The target is a DUF503 domain-containing protein from a Chloroflexota bacterium: MVVGTCELIFQLPENHSLKGKRQVSRSIVQQIRNRFNVSVAEVAALDRWQILSIGVTCATNDSRHANEVMSKVVDFAEDHNGGAVLHQHHIEILST

The starting design is a helical minibinder of 94 residues: SRREREIVLGPTRELARARRESSDPKIREGAAFVERLLEALERGEPLDPVLILALQIAMQIALEAMEDNEELERAYRELERRAERLRRRRRRAQ

Folding the sequences together gives this model.
Amino acid sequence: MVVGTCELIFQLPENHSLKGKRQVSRSIVQQIRNRFNVSVAEVAALDRWQILSIGVTCATNDSRHANEVMSKVVDFAEDHNGGAVLHQHHIEILST
Amino acid sequence: SRREREIVLGPTRELARARRESSDPKIREGAAFVERLLEALERGEPLDPVLILALQIAMQIALEAMEDNEELERAYRELERRAERLRRRRRRAQ
Repeated sequence: MVVGTCELIFQLPENHSLKGKRQVSRSIVQQIRNRFNVSVAEVAALDRWQILSIGVTCATNDSRHANEVMSKVVDFAEDHNGGAVLHQHHIEILST
Repeated sequence: SRREREIVLGPTRELARARRESSDPKIREGAAFVERLLEALERGEPLDPVLILALQIAMQIALEAMEDNEELERAYRELERRAERLRRRRRRAQ
């Protein structure tokens, strides 16, 4: 089994509430879920209203495919973020 | 450590077993994925951050679909706490 993960770290410089952050998070999560065959959830920084961390994972039998999927997720998130700024991303692929 | 592994692995394994009994094929598939992640974690030392993140994501999704299971919610919260500690240690080591 090959496990891919991607952590997407967004900044929300004009957001001033946890309610506003949750709206952006739900939008990004749902758009990624709709476009890709991956599992997606908000995973960290729950007490920060200007930082949003979204985790993405997939399982496959091909490391090249896992990396390709995660790279496409990053490209998509850069274009479909509802006003959030994708600040960092971290892709890891593990063969188990 | 072995204790950290049991804190994460025990409750998560119970959640996966319970969800393997679901009538929903997608839930059964997700539970099977969780069980494979657990098997991989049991082989590794230290707990692999990739597997921990994958597990946290899968469990968060499972809890979004659930209602009123306090034991499993407790297990998820413990997993979330462990995952956050591992992320903080990794950031400091860099």

The site is mostly a face of the target's β-strands, where V3, V40, V43, T57 and L94 offer nonpolar surface and E7 and E92 add negative charge. The binder's second helix meets it through F33, R36, L37 and A40. The third helix lies across the strands from V50 to I61, and the fourth reaches target E7 with R87 and R90.

All structures and effects described here come from computation, and none from experiment. Each trial makes one or two substitutions in the best binder so far, called the incumbent.

Trial 1 changes I to Q at position 61, and the modeled complex suggests that this loosens binding. The isoleucine, on the third helix, rests against target S39 and V40, whereas the polar glutamine only grazes S39. The binder also shifts, and its R36 and L37 leave target M1 and V3, so the cost may lie partly far from the substitution. The starting design remains the incumbent.

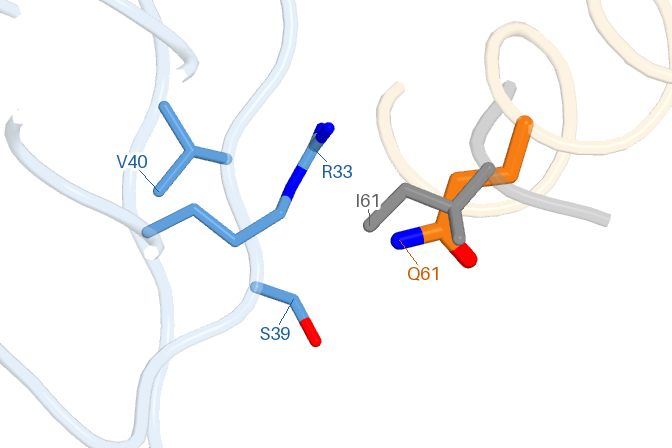
I to Q at position 61 near target R33, S39 and V40, with the old side chain gray, the new one orange and target residues blue. Only one of the repeated predictions is pictured each time, with dashes for its possible hydrogen bonds; the text follows the consensus of the predictions, so the two can differ.

Trial 2 substitutes E to I at position 64, after which the binder is predicted to match the incumbent in affinity. Neither side chain makes steady contact from this point on the third helix. Extra hydrophobicity presumably earns nothing without a surface to cover, and E64 stays.

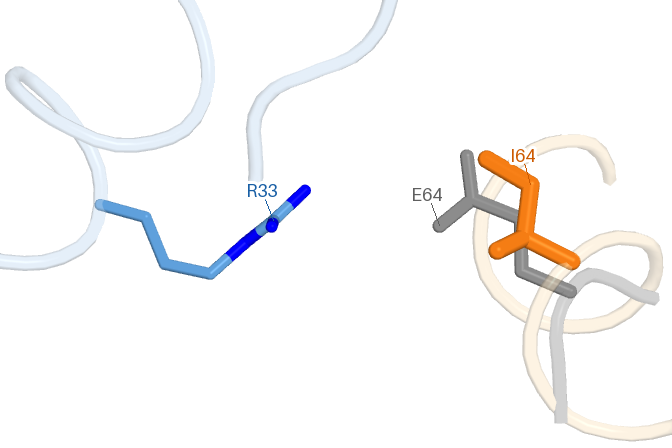
E to I at position 64, shown with target R33.

Trial 3 tests I to T at position 61, which in silico should not alter affinity. Threonine is branched like isoleucine but smaller, and it replaces packing on target S39 and V40 with light touches on R33, V40 and A41. Binder Q56 also loses its hydrogen bond to the backbone of target V43. Snug packing at 61 appears dispensable here, but the incumbent stands.

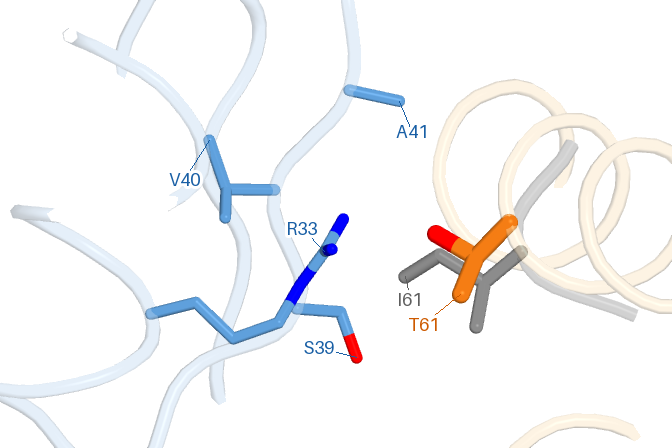
I to T at position 61, with target R33, S39, V40 and A41.

Trial 4 introduces I to F at position 61 and R to T at position 87, lowering predicted affinity. The phenylalanine finds no steady contact where isoleucine met target S39 and V40. The short threonine gives up the arginine's salt bridge to target E7 and its packing on A44. Either loss could be responsible, and both substitutions are discarded.

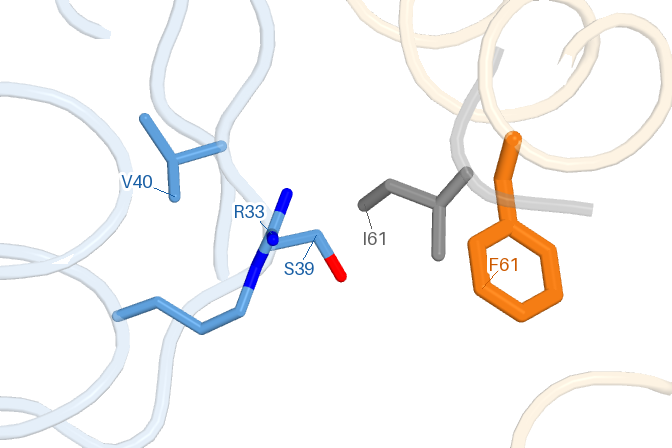
I to F at position 61, with target R33, S39 and V40.

Trial 5 changes L to N at position 37, and the modeling suggests that binding loosens greatly. The leucine reaches from the second helix to target V3, a natural pairing of aliphatic groups. With asparagine, the binder has no reliable placement on the target, so new contacts cannot be read. A short polar side chain may spoil that patch or the binder's own helix packing. L37 is retained.

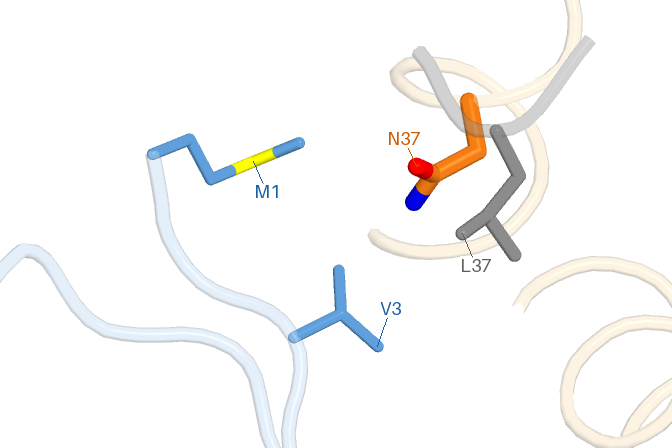
L to N at position 37, with target M1 and V3.

Trial 6 substitutes V to Y at position 50, and the expected affinity is on a par with the incumbent's. Valine, early in the third helix, packs on target E92 and L94, while tyrosine keeps only E92. Meanwhile, binder R91 replaces R90 in pairing with target E7. The position seems to have room for a ring without rewarding it, and valine stays.

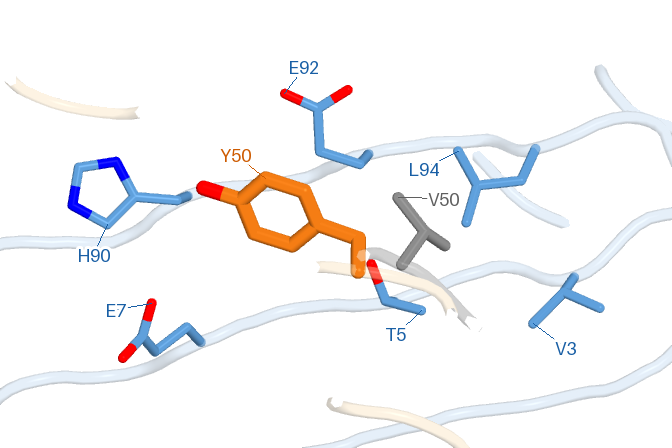
V to Y at position 50, with target V3, T5, E7, H90, E92 and L94.

Trial 7 tests D to T at position 48, which in silico should leave affinity where it is. The aspartate lies against target L94 from the loop before the third helix, and threonine merely brushes that residue. Neither this contact nor the negative charge seems to matter much. The substitution is not adopted.

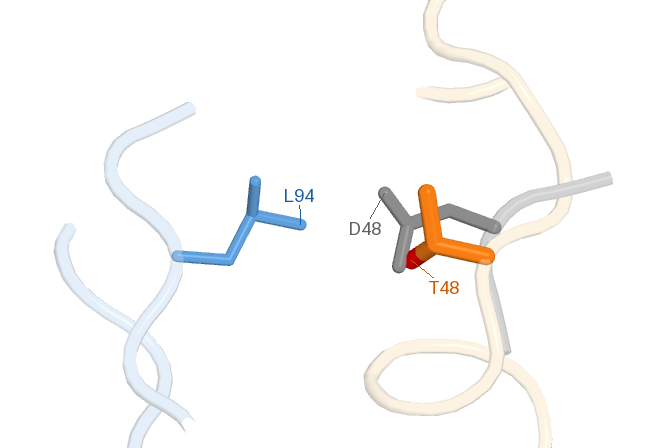
D to T at position 48, beside target L94.

Trial 8 introduces Q to A at position 56, which lowers the computed affinity. From the third helix, glutamine both packs on target V43 and hydrogen bonds to its backbone, and alanine is too short to do either. Since that hydrogen bond disappeared without penalty in trial 3, the cost probably involves losing the side chain's reach altogether. Q56 stays.

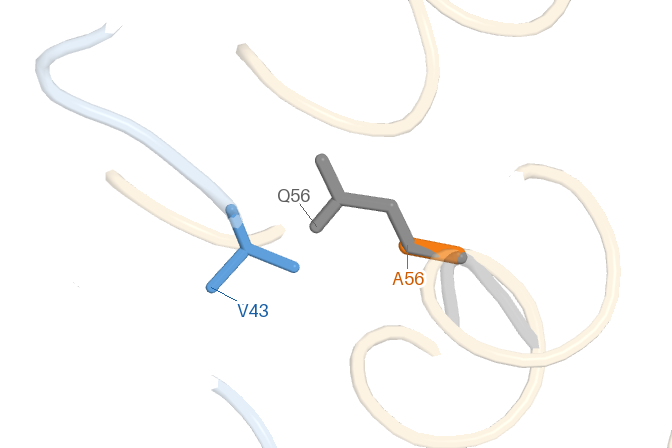
Q to A at position 56, beside target V43.

Trial 9 changes M to T at position 66, and the modeled complex suggests tighter binding. This residue sits in the loop after the third helix, and neither version has steady contact with the target. Elsewhere, binder Q56 loses its hydrogen bond and R90 its salt bridge to target E7, so the contacts do not explain the gain. The T66 design becomes the incumbent.

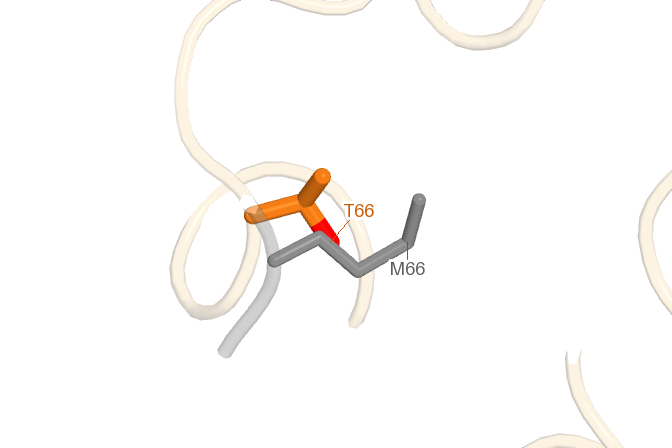
M to T at position 66, with no target residue near enough to draw.

Trial 10 substitutes Q to K at position 60, and the binder is predicted to gain affinity over the incumbent. Lysine preserves glutamine's packing on target A41 and adds a hydrogen bond to the backbone of E42, while binder Q56 recovers its bond to target V43. A long, flexible chain ending in a charged donor plausibly suits this spot, covering the alanine while reaching a backbone carbonyl. K60 is carried forward.

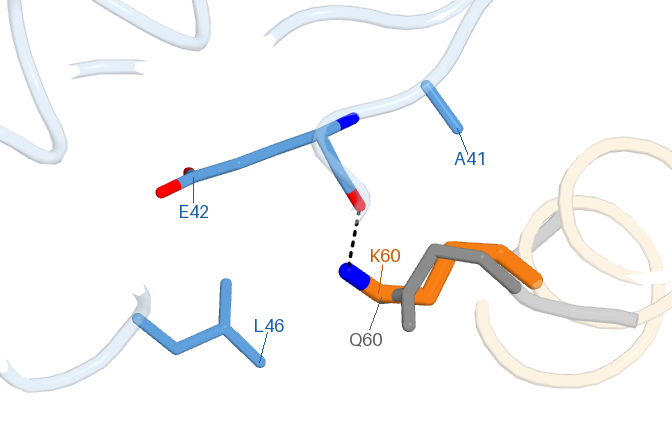
Q to K at position 60, with target A41, E42 and L46.

Trial 11 combines L to F at position 53 with R to V at position 82, which in silico should raise affinity. Leucine on the third helix packs only on target T5, whereas phenylalanine spreads over T5, E7, V43 and G55. Glycine has no side chain and probably leaves room for a flat ring. Position 82, on the fourth helix, has no steady contact before or after. The ring is the more visible explanation, but neither substitution is tested alone. Both enter the incumbent.

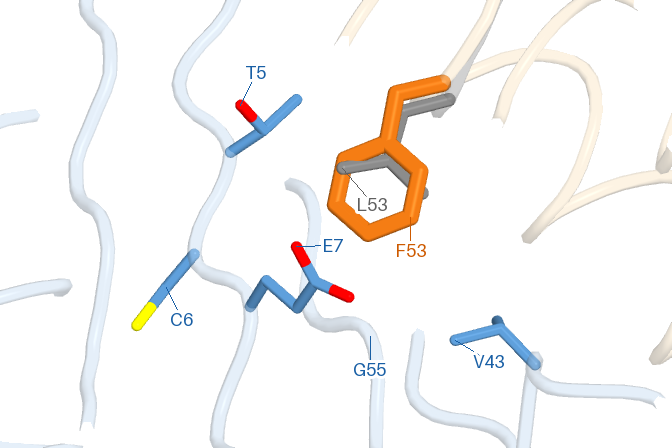
L to F at position 53, with target T5, C6, E7, V43 and G55.

Trial 12 introduces L to I at both position 51 and position 79, keeping predicted affinity about the same. Binder L51 covers target V3, L94 and T96, and isoleucine holds on to V3 and L94. Position 79 makes no steady contact in either form. An aliphatic side chain of equal size seems adequate at 51, although binder L37 slips off target V3. Neither substitution is kept.

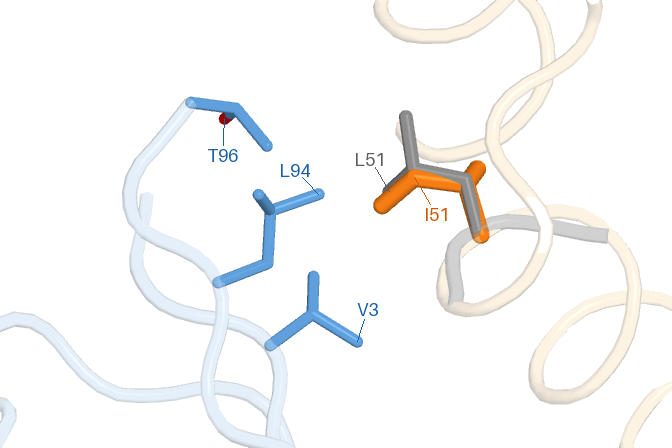
L to I at position 51, with target V3, L94 and T96.

Trial 13 returns to I to Q at position 61, and the modeled complex suggests no real change in binding. In place of isoleucine's packing on target S39 and V40, glutamine now lies against R33 and S39 and hydrogen bonds to R33 and the backbone of V40. These polar partners, missing in trial 1, may offset the lost packing. The same substitution can thus fare differently in a different background. I61 stays.

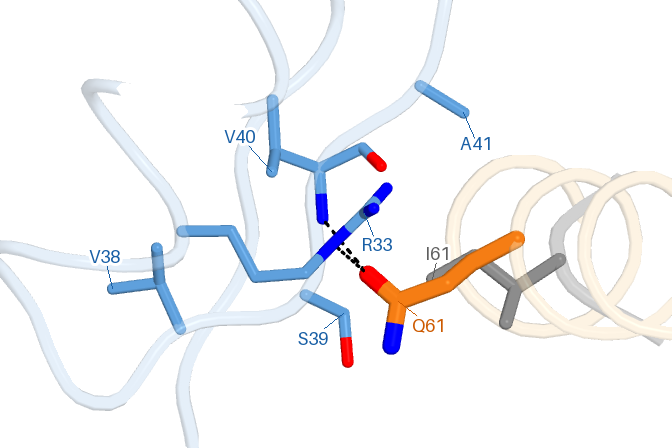
I to Q at position 61, with target R33, V38, S39, V40 and A41.

Trial 14 substitutes L to Q at position 51, with an expected loss of affinity relative to the incumbent. Glutamine keeps target L94 but lets go of V3 and T96. Binder F33 also leaves target T57 and A59, and binder L37 leaves V3. Set beside the tolerated isoleucine, this suggests that position 51 needs a nonpolar side chain against V3. Leucine is retained.

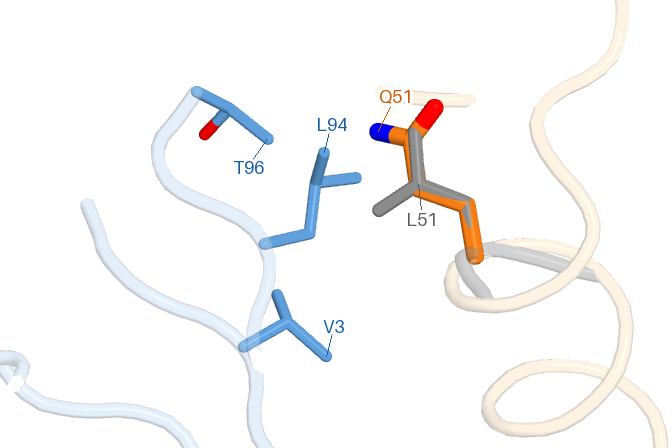
L to Q at position 51, with target V3, L94 and T96.

Trial 15 pairs R to N at position 43 with R to M at position 90, which in silico should not move affinity. Binder R43 only skims target T96, and asparagine has no steady contact. In this incumbent, binder R90 packs on target E92 and forms a salt bridge with it, and methionine preserves just the packing. The charge at 90 appears expendable, but the pair is not adopted.

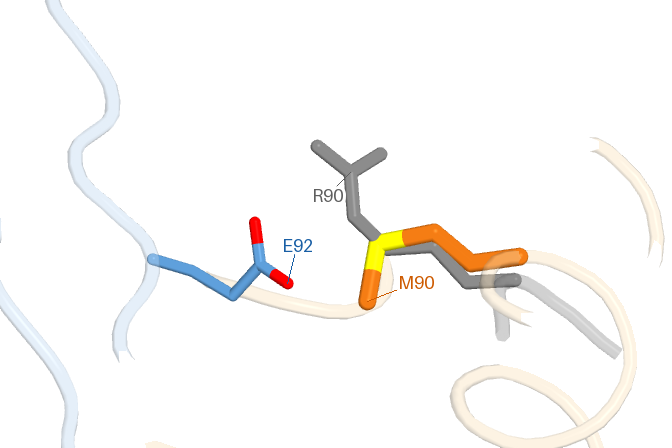
R to M at position 90, beside target E92.

Trial 16 introduces Y to M at position 76 and R to N at position 91, reducing predicted affinity. On the fourth helix, the tyrosine lightly touches target E42 and V43, while the arginine forms a salt bridge with E7 and packs on H90. Neither replacement makes steady contact. Losing the long, positive side chain is a plausible cause, though the two effects cannot be separated. The incumbent holds.

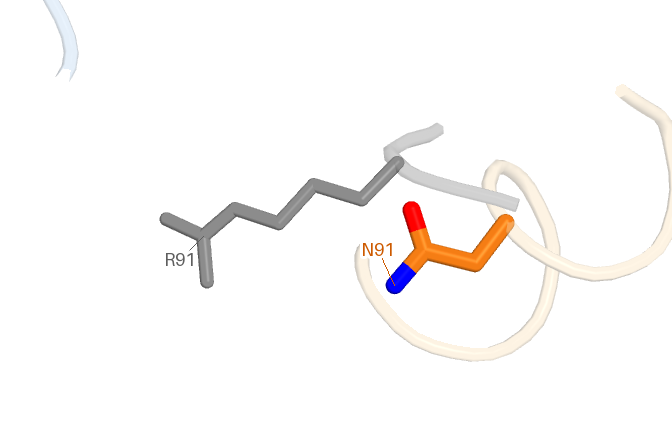
R to N at position 91, with the old binder laid onto the new pose and no target residue near enough to draw.

Trial 17 changes A to Q at position 54, and the modeled complex suggests weaker binding. Alanine sits against target T57, and glutamine adds a hydrogen bond to it along with packing on V3. However, binder F33 loses target T57 and A59, and binder R36 loses M1. The larger side chain probably crowds the second helix away, so a local gain can be a net loss. A54 stays.

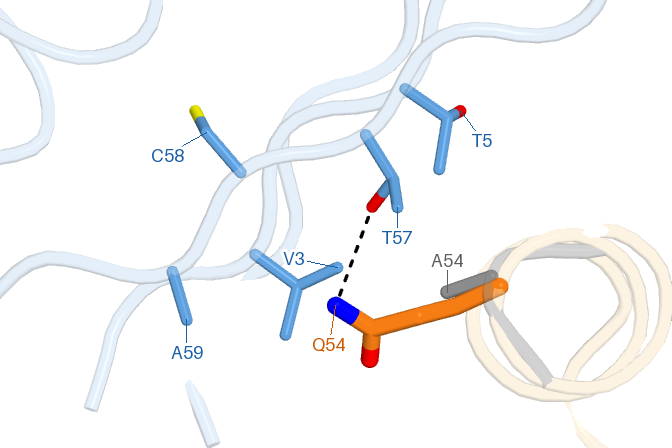
A to Q at position 54, with target V3, T5, T57, C58 and A59.

Trial 18 combines E to S at position 80 with R to M at position 90, and the binder is predicted to stay level with the incumbent. Position 80 trades a glancing touch on target A44 for one on V43. Methionine again packs on target E92 without the salt bridge, supporting the idea that this charge pair contributes little. Neither substitution is carried forward.

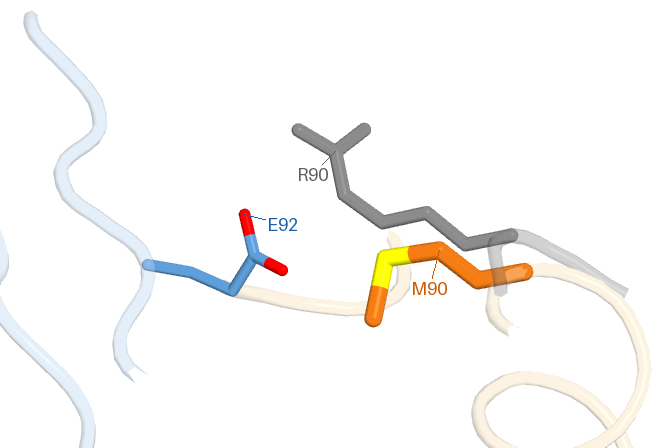
R to M at position 90, shown with target E92.

The best design overall comes from trial 11 and carries F53, K60, T66 and V82. It is predicted to bind far better than the starting design, with a confidently modeled interface.

Its sequence is: SRREREIVLGPTRELARARRESSDPKIREGAAFVERLLEALERGEPLDPVLIFALQIAMKIALEATEDNEELERAYRELERVAERLRRRRRRAQ

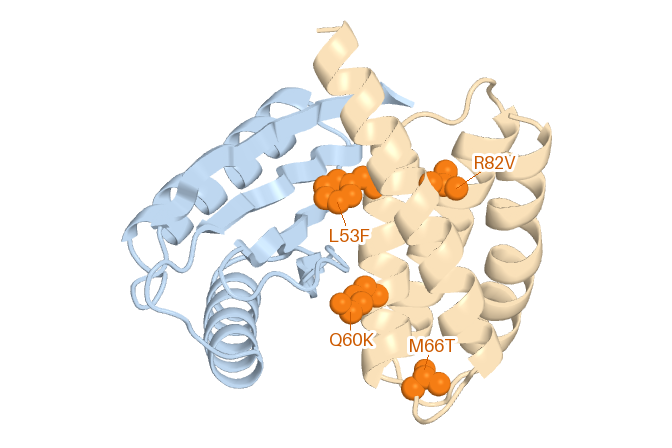
The whole final complex, with the target pale blue, the binder pale orange and side chains that differ from the start as orange spheres.

For this target, the predictions favor a nonpolar patch over V3 and L94, supplied by binder L37 and an aliphatic residue at 51. Beside it, a small residue at 54 lets binder F33 lie on target T57 and A59, while binder I57, never varied, spans the central strands. They also favor a side chain with glutamine's reach at 56 for target V43, and lysine at 60 for target A41 and the backbone of E42.

With less certainty, because the substitutions came in pairs, they favor an aromatic ring at 53 over target T5 and G55, and arginines at 87 and 91 facing target E7. T66 and V82 accompany predicted gains without steady target contact. Positions 48, 50, 64 and 90 are more forgiving, as is 61 in some settings. The modeled results argue against polar residues at 37 or 51, a long side chain at 54, truncation at 56, and any new contact that comes at the price of lifting the second helix off the target.